Substitutions in a nanobody modelled against a Rhodobacterales amino acid racemase

A loop aspartate, followed directly by an isoleucine and a proline, marked the site examined on the target, an amino acid racemase from Rhodobacterales. The site also took in a strand bearing a phenylalanine, a second loop with a leucine and a proline, and a helical glutamate and arginine. The binder was a nanobody (VHH). All structures and outcomes here were predicted by computation, and none was tested by experiment.

Target sequence: MNTPRPIGILGGMGPEATVLMMQRIISCTPAARDQDHIQLLVDSNPQVPSRIDHLIRRTGPDPAPVLAGMAQQLETMGARALVMPCNTAHFYAPAITAACGIPLISMIEVVPDAIKASGLPVRKVGILASPAVRMTGIYDAPARSRGLAPLYCADEDEVLDLIQTIKAEGVTDASRQRLALLAAGLQAEGAECLVTACTEFSLLFDGLEADIPAFDALNETCRAVVDFAMQDLRTG

Starting nanobody sequence: EVQLVESGGGLVQPGRSLTLSCAASGFTVSDHYTGWYRQAPGKQRELVAAINGGRTRYADSVKGRFTISRDNAKNSIYLQMNSLRPEDTALYYCAAFFYNERRAYWGQGTQVTVSS

Co-folded model of the target and the binder:
Amino acid sequence: MNTPRPIGILGGMGPEATVLMMQRIISCTPAARDQDHIQLLVDSNPQVPSRIDHLIRRTGPDPAPVLAGMAQQLETMGARALVMPCNTAHFYAPAITAACGIPLISMIEVVPDAIKASGLPVRKVGILASPAVRMTGIYDAPARSRGLAPLYCADEDEVLDLIQTIKAEGVTDASRQRLALLAAGLQAEGAECLVTACTEFSLLFDGLEADIPAFDALNETCRAVVDFAMQDLRTG
Amino acid sequence: EVQLVESGGGLVQPGRSLTLSCAASGFTVSDHYTGWYRQAPGKQRELVAAINGGRTRYADSVKGRFTISRDNAKNSIYLQMNSLRPEDTALYYCAAFFYNERRAYWGQGTQVTVSS
């Protein structure tokens, strides 16, 4: 009997986001019994050097060698593809893909692909994410290659404060309202769809009130993981 | 099966009004993002008006002239187009976006022509 292909998770960035990705992969998997689920090989490594320190503050060790080593270990354990529940870590995707022979299921490719696959004739995409995503430009080339133009929140201090509030207090009605205001701001700037592209905002995605279509980077990535893992089972 | 069927297009003089209708089947319009899009010859399809929950959205070019509405009992959405201009000439499409599928469904379109 064919089984789902094992998936390696480069995790710990943060550890809560890693657990959330595992939960959403399970939720997306069509399964009647435990054996229908995907083997997840997880390196939840909170010791990966800070991406923000290295990319934005220009200090601290380079995360790339650590991520490359994690990728090699997960491949050795039998992973058939890799995934990272961290948008900013995708800046280091070239180092990861160079280090091993299995593909990286990349959030920054999967999300623009999902928008195009939706059939919506959108160009301007409002990205609700940490300012680090704008500053590193990780979505810029993947979006443009698909005819999409990223828009980012003007009030970066509010974005950061909201992220920290969600980390400290969890999801509240107040945090949902604050995210909805940020979304409305992107809509006012001409966004034709929205993307939640940090795990704190992914926690609020199901309750997000928006006047335009919305996508969640974590959910889309988890669906791509399930599609990859199940590919051999669909061949008959 | 999801179906969207537009009607109400036609030839109309500038300054006049038209109402477009979209009858939906296979889903409940009030549960989805739905809207009107248009495509003029040689141009890309563009949003005209959308309704999602209790909120509406309009392209800048039609604000104040066009109104989107929904009739849940008839499972239909409408576009009231007032003060029509020649640049409103286009094929008008009804669309619904399914969040769980992340997919838009489209009607075949209804032609609106605004000319003397």
């Amino acid at each position: 009997m064919n089984t789902p292909r094992p998936i390696g998770i480069l995790g710990g960035m943060g550890p809560e986001a890693t657990v959330l990705m595992m939960q959403r992969i399970i939720s997306c998997t069509p399964a009647a019994r435990d054996q229908d689920h995907i083997q997840l090989l997880v390196d939840s490594n909170p010791q990966v050097p800070s991406r923000i320190d290295h990319l934005i503050r220009r200090t601290g060790p380079d995360p790339a060698p650590v991520l490359a080593g994690m990728a090699q270990q997960l491949e050795t354990m039998g992973a058939r593809a890799l995934v990272m529940p961290c948008n900013t870590a995708h800046f280091y995707a070239p180092a990861i893909t160079a280090a091993c022979g299995i593909p990286l299921i990349s959030m920054i490719e999967v999300v623009p692909d999902a928008i195009k696959a939706s059939g919506l004739p959108v160009r301007k995409v409002g990205i609700l994410a940490s300012p680090a995503v704008r500053m590193t430009g990780i979505y810029d080339a993947p979006a443009r290659s698909r005819g999409l133009a990223p828009l980012y929140c003007a009030d970066e201090d509010e974005v950061l404060d909201l992220i920290q509030t969600i980390k400290a207090e969890g999801v509240t009605d107040a945090s949902r309202q604050r995210l909805a205001l940020l979304a409305a701001g992107l809509q006012a700037e001409g966004a034709e769809c929205l993307v939640t592209a940090c795990t704190e905002f992914s926690l609020l995605f199901d309750g997000l009130e928006a006047d335009i279509p919305a996508f969640d980077a974590l959910n889309e990535t988890c669906r791509a993981v399930v599609d990859f893992a199940m590919q051999d089972l669909r061949t008959g | 099966e999801v179906q969207l069927v537009e009607s109400g297009g036609g030839l109309v003089q500038p300054g006049r009004s038209l109402t477009l209708s979209c009858a939906a089947s296979g889903f409940t319009v009030s549960d989805h993002y739905t809207g009107w899009y248009r495509q003029a010859p040689g141009k890309q399809r563009e949003l005209v008006a959308a309704i999602n929950g209790g909120r509406t959205r309009y392209a800048d070019s039609v604000k104040g002239r066009f109104t989107i509405s929904r009739d849940n009992a008839k499972n239909s959405i409408y576009l009231q187009m007032n003060s029509l201009r020649p640049e409103d000439t286009a094929l008008y499409y009804c669309a619904a976006f399914f969040y769980n599928e992340r997919r838009a469904y489209w009607g075949q379109g209804t032609q609106v022509t605004v000319s003397s």

Residues were numbered sequentially along each chain, without an antibody numbering scheme. In the starting model, binder Y33 in CDR1 and N52, R55 and R57 in CDR2 gathered around the target loop from A210 to P213. CDR3 reached across target S118, L120, P213, F215, E220 and R223, while the binder's framework residues Y37, R45 and W106 rested against target P121. Each step was built on and compared with the baseline, meaning the best design up to that point.

Step 1 introduced R55A, and predicted binding went down sharply. In the baseline, binder R55 in CDR2 lay against target D211 and formed a salt bridge with it. The alanine variant could not be placed on the target with confidence. Alanine has neither the reach nor the charge to pair with the aspartate, so loss of that pairing was the likely cause. R55 was retained.

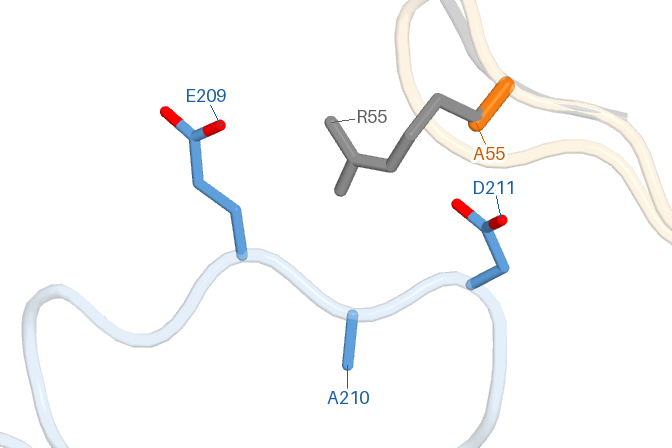
R55A laid onto the earlier design's pose, with the old side chain in gray, the new one in orange and target E209, A210 and D211 in blue. Throughout, dashed lines are the polar contacts of just the one model drawn; only those that persist from model to model count as bonds in the text.

As far as predicted binding went, F97Y+R103Q in step 2 was detrimental. Both positions lay in CDR3, where binder F97 had nestled against target L120, P213 and F215, and binder R103 had only grazed target S118. The variant yielded no reliable model of the complex. A tyrosine hydroxyl may have been poorly accommodated among such nonpolar neighbours, but the two substitutions were not separated, and neither was kept.

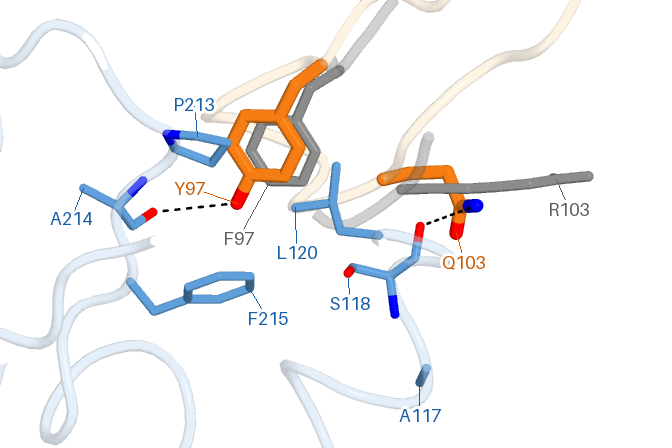
F97Y+R103Q, shown with target S118, L120, P213 and F215.

Step 3, N52R+R103K, gave what was probably a better binder by prediction. Binder N52 in CDR2 had made a hydrogen bond to the backbone of target A210, whereas R52 only brushed the target loop from L208 to D211. Binder K103, like the arginine before it, had marginal contact with target S118. A positive charge near the acidic target residues E209 and D211 may have helped, but the contacts did not explain the gain or assign it to either substitution. The pair entered the baseline.

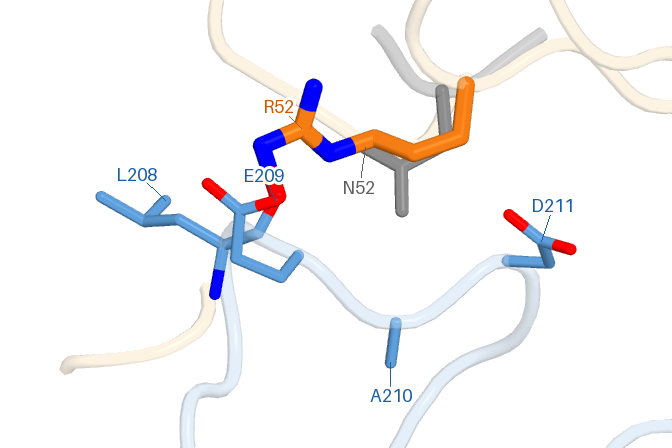
N52R, shown with target L208, E209, A210 and D211.

If R102L were made, as modelled in step 4, binding would probably be severely compromised. Binder R102 in CDR3 had lain against target F215, E220 and R223, forming a salt bridge with E220 while sitting close to the like charge of R223. With leucine, no dependable binding position emerged. Leucine could in principle suit the phenylalanine, but it offered nothing polar to the two charged helix residues, which may have accounted for the loss. The baseline was unchanged.

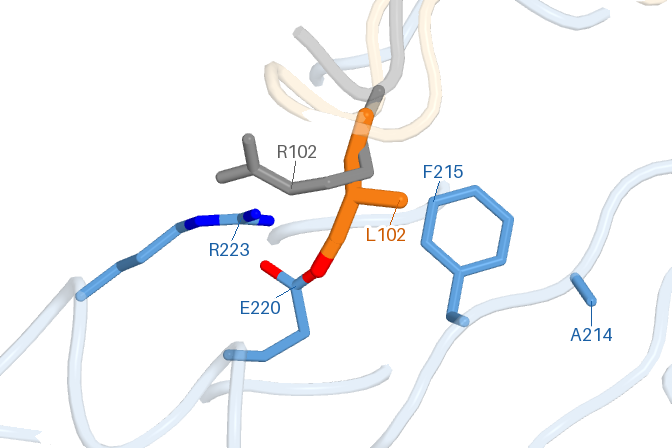
R102L, shown with target F215, E220 and R223.

In step 5, R52L+R57Q was flagged for a large drop in predicted affinity. In the baseline, binder R52 skimmed the target's L208 to D211 loop, and binder R57 leaned on target Q187 and I212. The variant's placement was too uncertain for contacts to be read. Removing two positive charges from CDR2 beside an acidic loop was a plausible cause, although the share of each was unknown. Both arginines stayed.

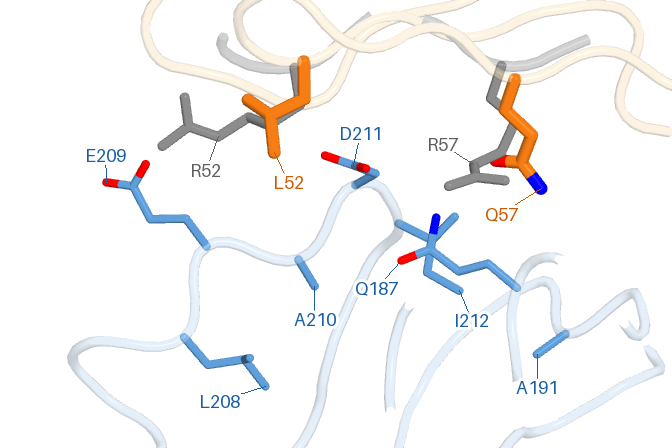
R52L+R57Q, shown with target Q187, A191 and the loop from L208 to I212.

With Y33V in place in step 6, predicted binding fell. Binder Y33 in CDR1 had covered target D211, I212 and P213, while the shorter valine scarcely reached A210 and D211. Binder W106 gained a hydrogen bond to the backbone of target G119, which apparently did not make up for the lost packing of the ring. The substitution was set aside.

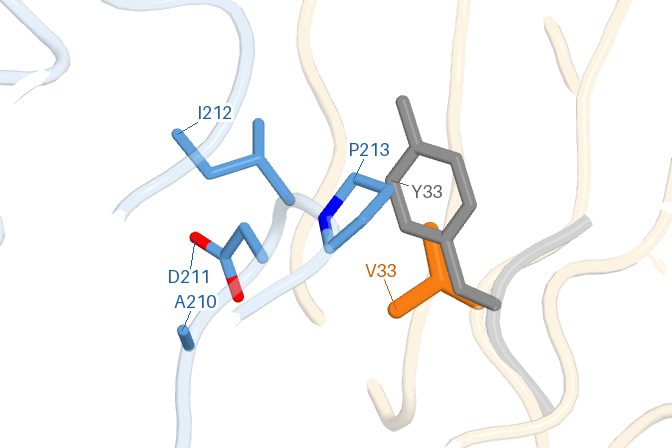
Y33V, shown with target A210, D211, I212 and P213.

Step 7 introduced A104Y, and modelled binding went down steeply. Binder A104 in CDR3 had formed a backbone-to-backbone hydrogen bond with target S118 and touched target L120. No trustworthy complex was obtained with tyrosine. A bond between backbones holds the chains close, and a large, rigid ring may not have fitted at that spacing. Alanine was retained.

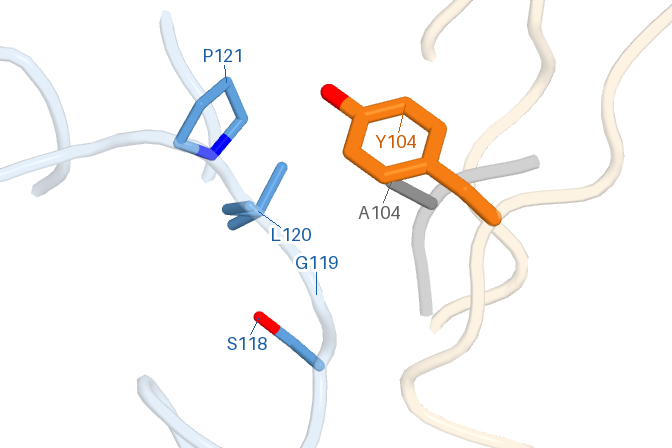
A104Y, shown with target S118, G119, L120 and P121.

For computed binding to the target, D31Y+R57K in step 8 was detrimental. Binder position 31 in CDR1 made no persistent target contact as either aspartate or tyrosine. Binder K57 kept the arginine's contact with target I212 but lost that with Q187. This suggested that the length or broad head of arginine mattered beyond its charge, although an indirect effect of D31Y could not be excluded. Neither substitution was carried forward.

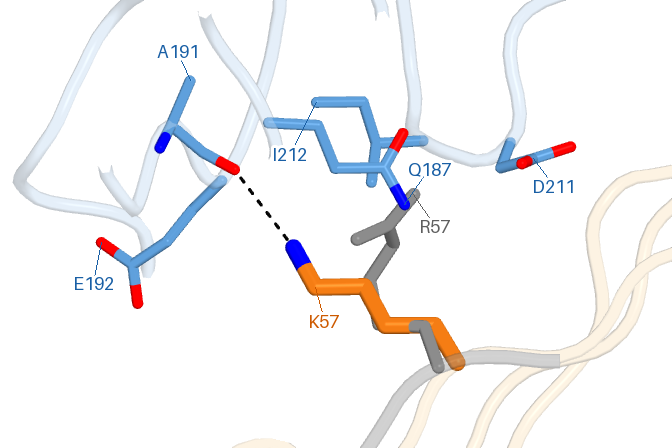
R57K, shown with target Q187, A191, E192, D211 and I212.

Step 9, R57N+R102K, was predicted to give a much worse binder. Binder R57 had engaged target Q187 and I212, and binder R102 had engaged target F215, E220 and R223, but the variant did not settle into a credible position. Asparagine shortened the side chain at 57 and removed its charge, while lysine at 102 kept a positive charge that could still repel R223. Either change or both could have been responsible, and the baseline stood.

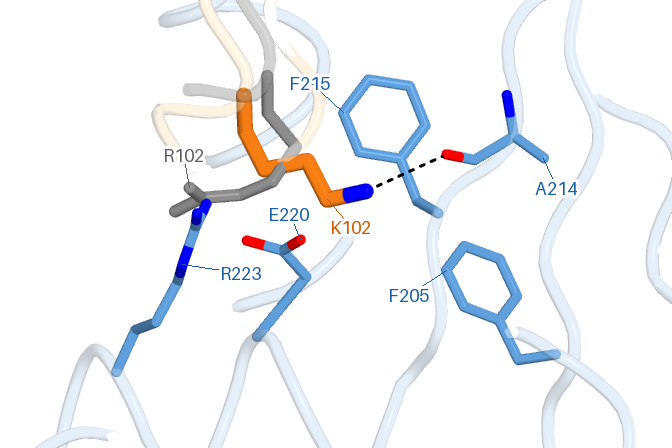
R102K, shown with target F205, F215, E220 and R223.

If Y33N+R55K were made, as in step 10, binding would be expected to weaken. Binder N33 made a hydrogen bond to the backbone of target D211 in place of the tyrosine's broad contact with D211, I212 and P213. Binder K55 still touched D211 but formed no salt bridge, and binder R57 lost contact with target Q187. The new hydrogen bond seemed insufficient to offset these losses, and the pair was not adopted.

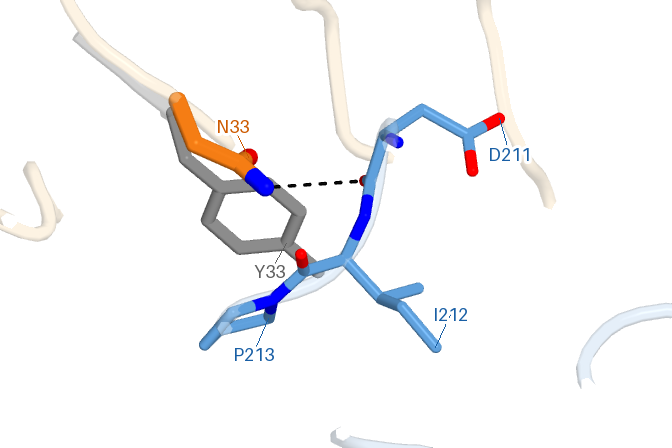
Y33N, shown with target D211, I212 and P213.

In step 11, R102S was flagged for a rise in predicted affinity. Binder S102 gave up the arginine's salt bridge but stayed against target F215 and formed hydrogen bonds with both E220 and R223. The backbone of binder N100 also gained a hydrogen bond to target R223, while binder R57 lost its contact with target Q187. A small, neutral hydroxyl can both donate and accept hydrogen bonds, so it probably satisfied the two opposite charges without repelling either, which neither leucine nor lysine could do. R102S joined the baseline.

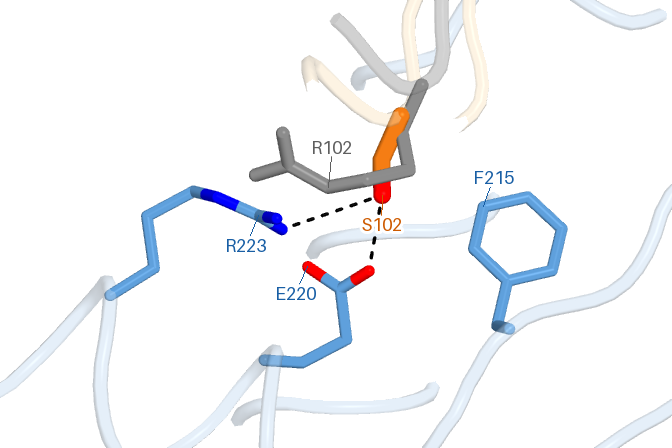
R102S, shown with target F215, E220 and R223.

With K103T in place in step 12, predicted binding stayed about level. Lysine and threonine at this binder position both made only glancing contact with target S118, consistent with a side chain that contributed little to the interface. The baseline kept K103.

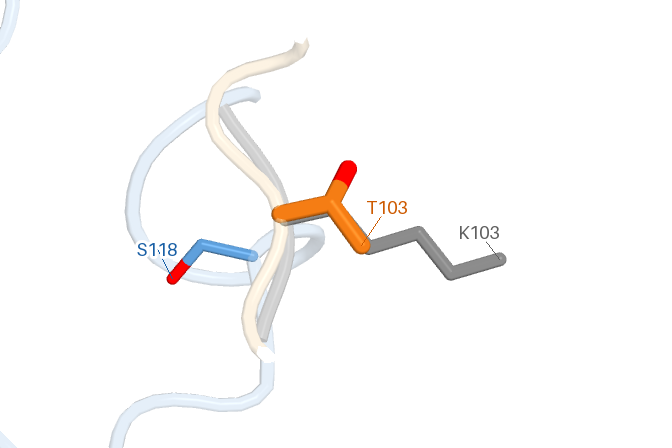
K103T, shown with target S118.

Step 13 introduced Y99K, and computed binding went up. In the baseline, binder Y99 in CDR3 made a hydrogen bond to the backbone of target I212 and lay on P213 and A214. K99 instead rested against target F205 and formed hydrogen bonds to the backbones of F205 and L208. Its flexible chain presumably let the amino group reach carbonyl oxygens there. Elsewhere, binder R57 gained contact with target D211, binder R45 left target P121, and binder R52 lost a hydrogen bond to the target A210 backbone that it had made in this baseline. Y99K was carried forward.

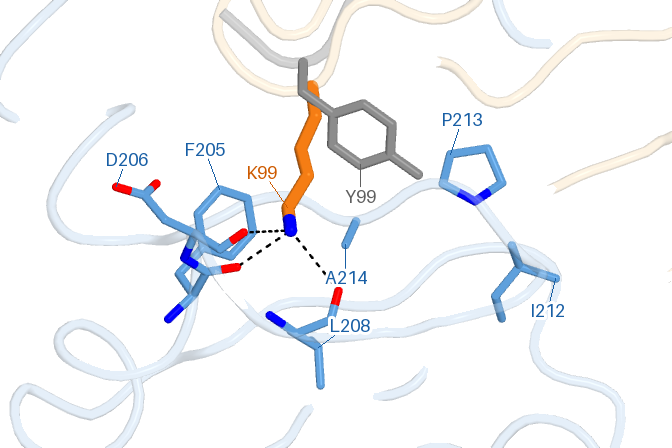
Y99K, shown with target F205, L208, I212, P213 and A214.

As far as modelled binding went, Y33V+A104M in step 14 was roughly neutral. Unlike in step 6, binder V33 preserved the contacts with target D211, I212 and P213. Binder M104 kept the backbone hydrogen bond with target S118 and touched G119 as well as L120, while contact with target D211 passed from binder R57 to R52. The flexible methionine may have offset a cost of valine, but the baseline had also changed since step 6, so this remained uncertain. The pair was not retained.

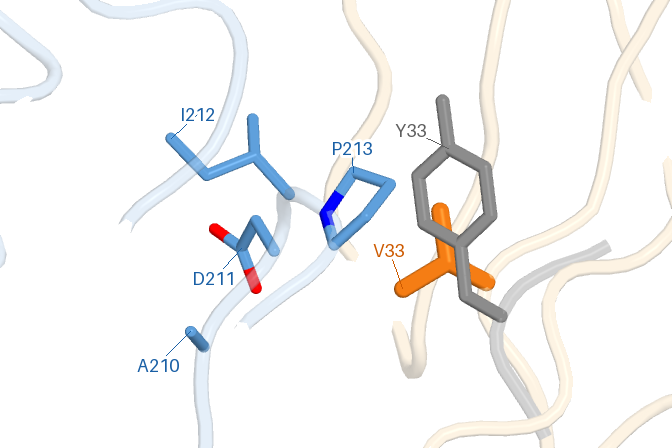
Y33V, shown with the target loop from A210 to P213.

In step 15, F97M was flagged for a large fall in expected affinity. Binder M97 still met target L120 and F215 but lost the phenylalanine's contact with P213, and binder R45 regained contact with target P121. The flat ring probably bridged the three nonpolar residues in a way that a thinner, flexible chain could not. F97 was kept.

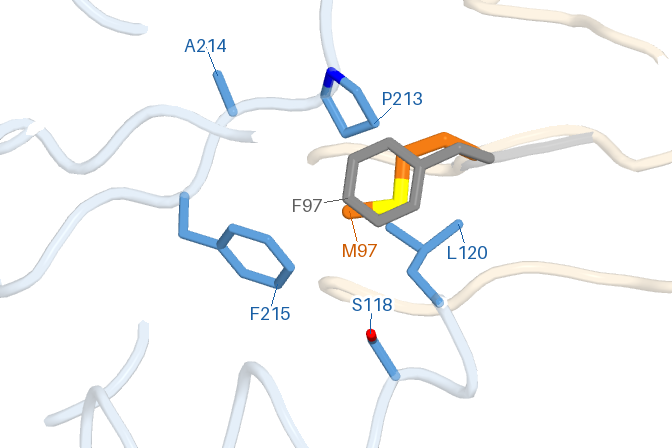
F97M, shown with target L120, P213 and F215.

The best design overall carried N52R+Y99K+R102S+R103K. It had a confidently modelled interface and was predicted to bind far better than the starting nanobody.

Final nanobody sequence: EVQLVESGGGLVQPGRSLTLSCAASGFTVSDHYTGWYRQAPGKQRELVAAIRGGRTRYADSVKGRFTISRDNAKNSIYLQMNSLRPEDTALYYCAAFFKNESKAYWGQGTQVTVSS

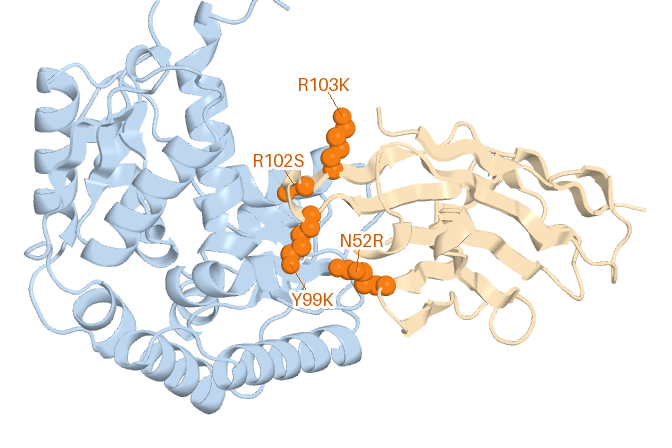
The final complex, with the target in pale blue, the binder in pale orange and the side chains that differ from the start as orange spheres.

Taken together, the predictions favored a nonpolar centre with well-matched polar contacts around it. At the centre they favored phenylalanine at binder position 97, spanning target L120, P213 and F215, with the unvaried binder residues Y37 and W106 against target P121. Along the target's D211 and I212 they favored arginines at binder positions 55 and 57, although 57 was only varied in pairs, and tyrosine at 33, where valine was tolerated in just one combination. In CDR3 they favored lysine at 99 for the backbone of target F205 and L208, and a small, neutral hydrogen-bonding side chain at 102 for target E220 and R223. Alanine or methionine at binder position 104 preserved the backbone bond to target S118, while 103 appeared permissive. The predictions argued against stripping positive charge from CDR2, giving up the ring at 97, placing leucine at 102 or placing a bulky aromatic side chain at 104.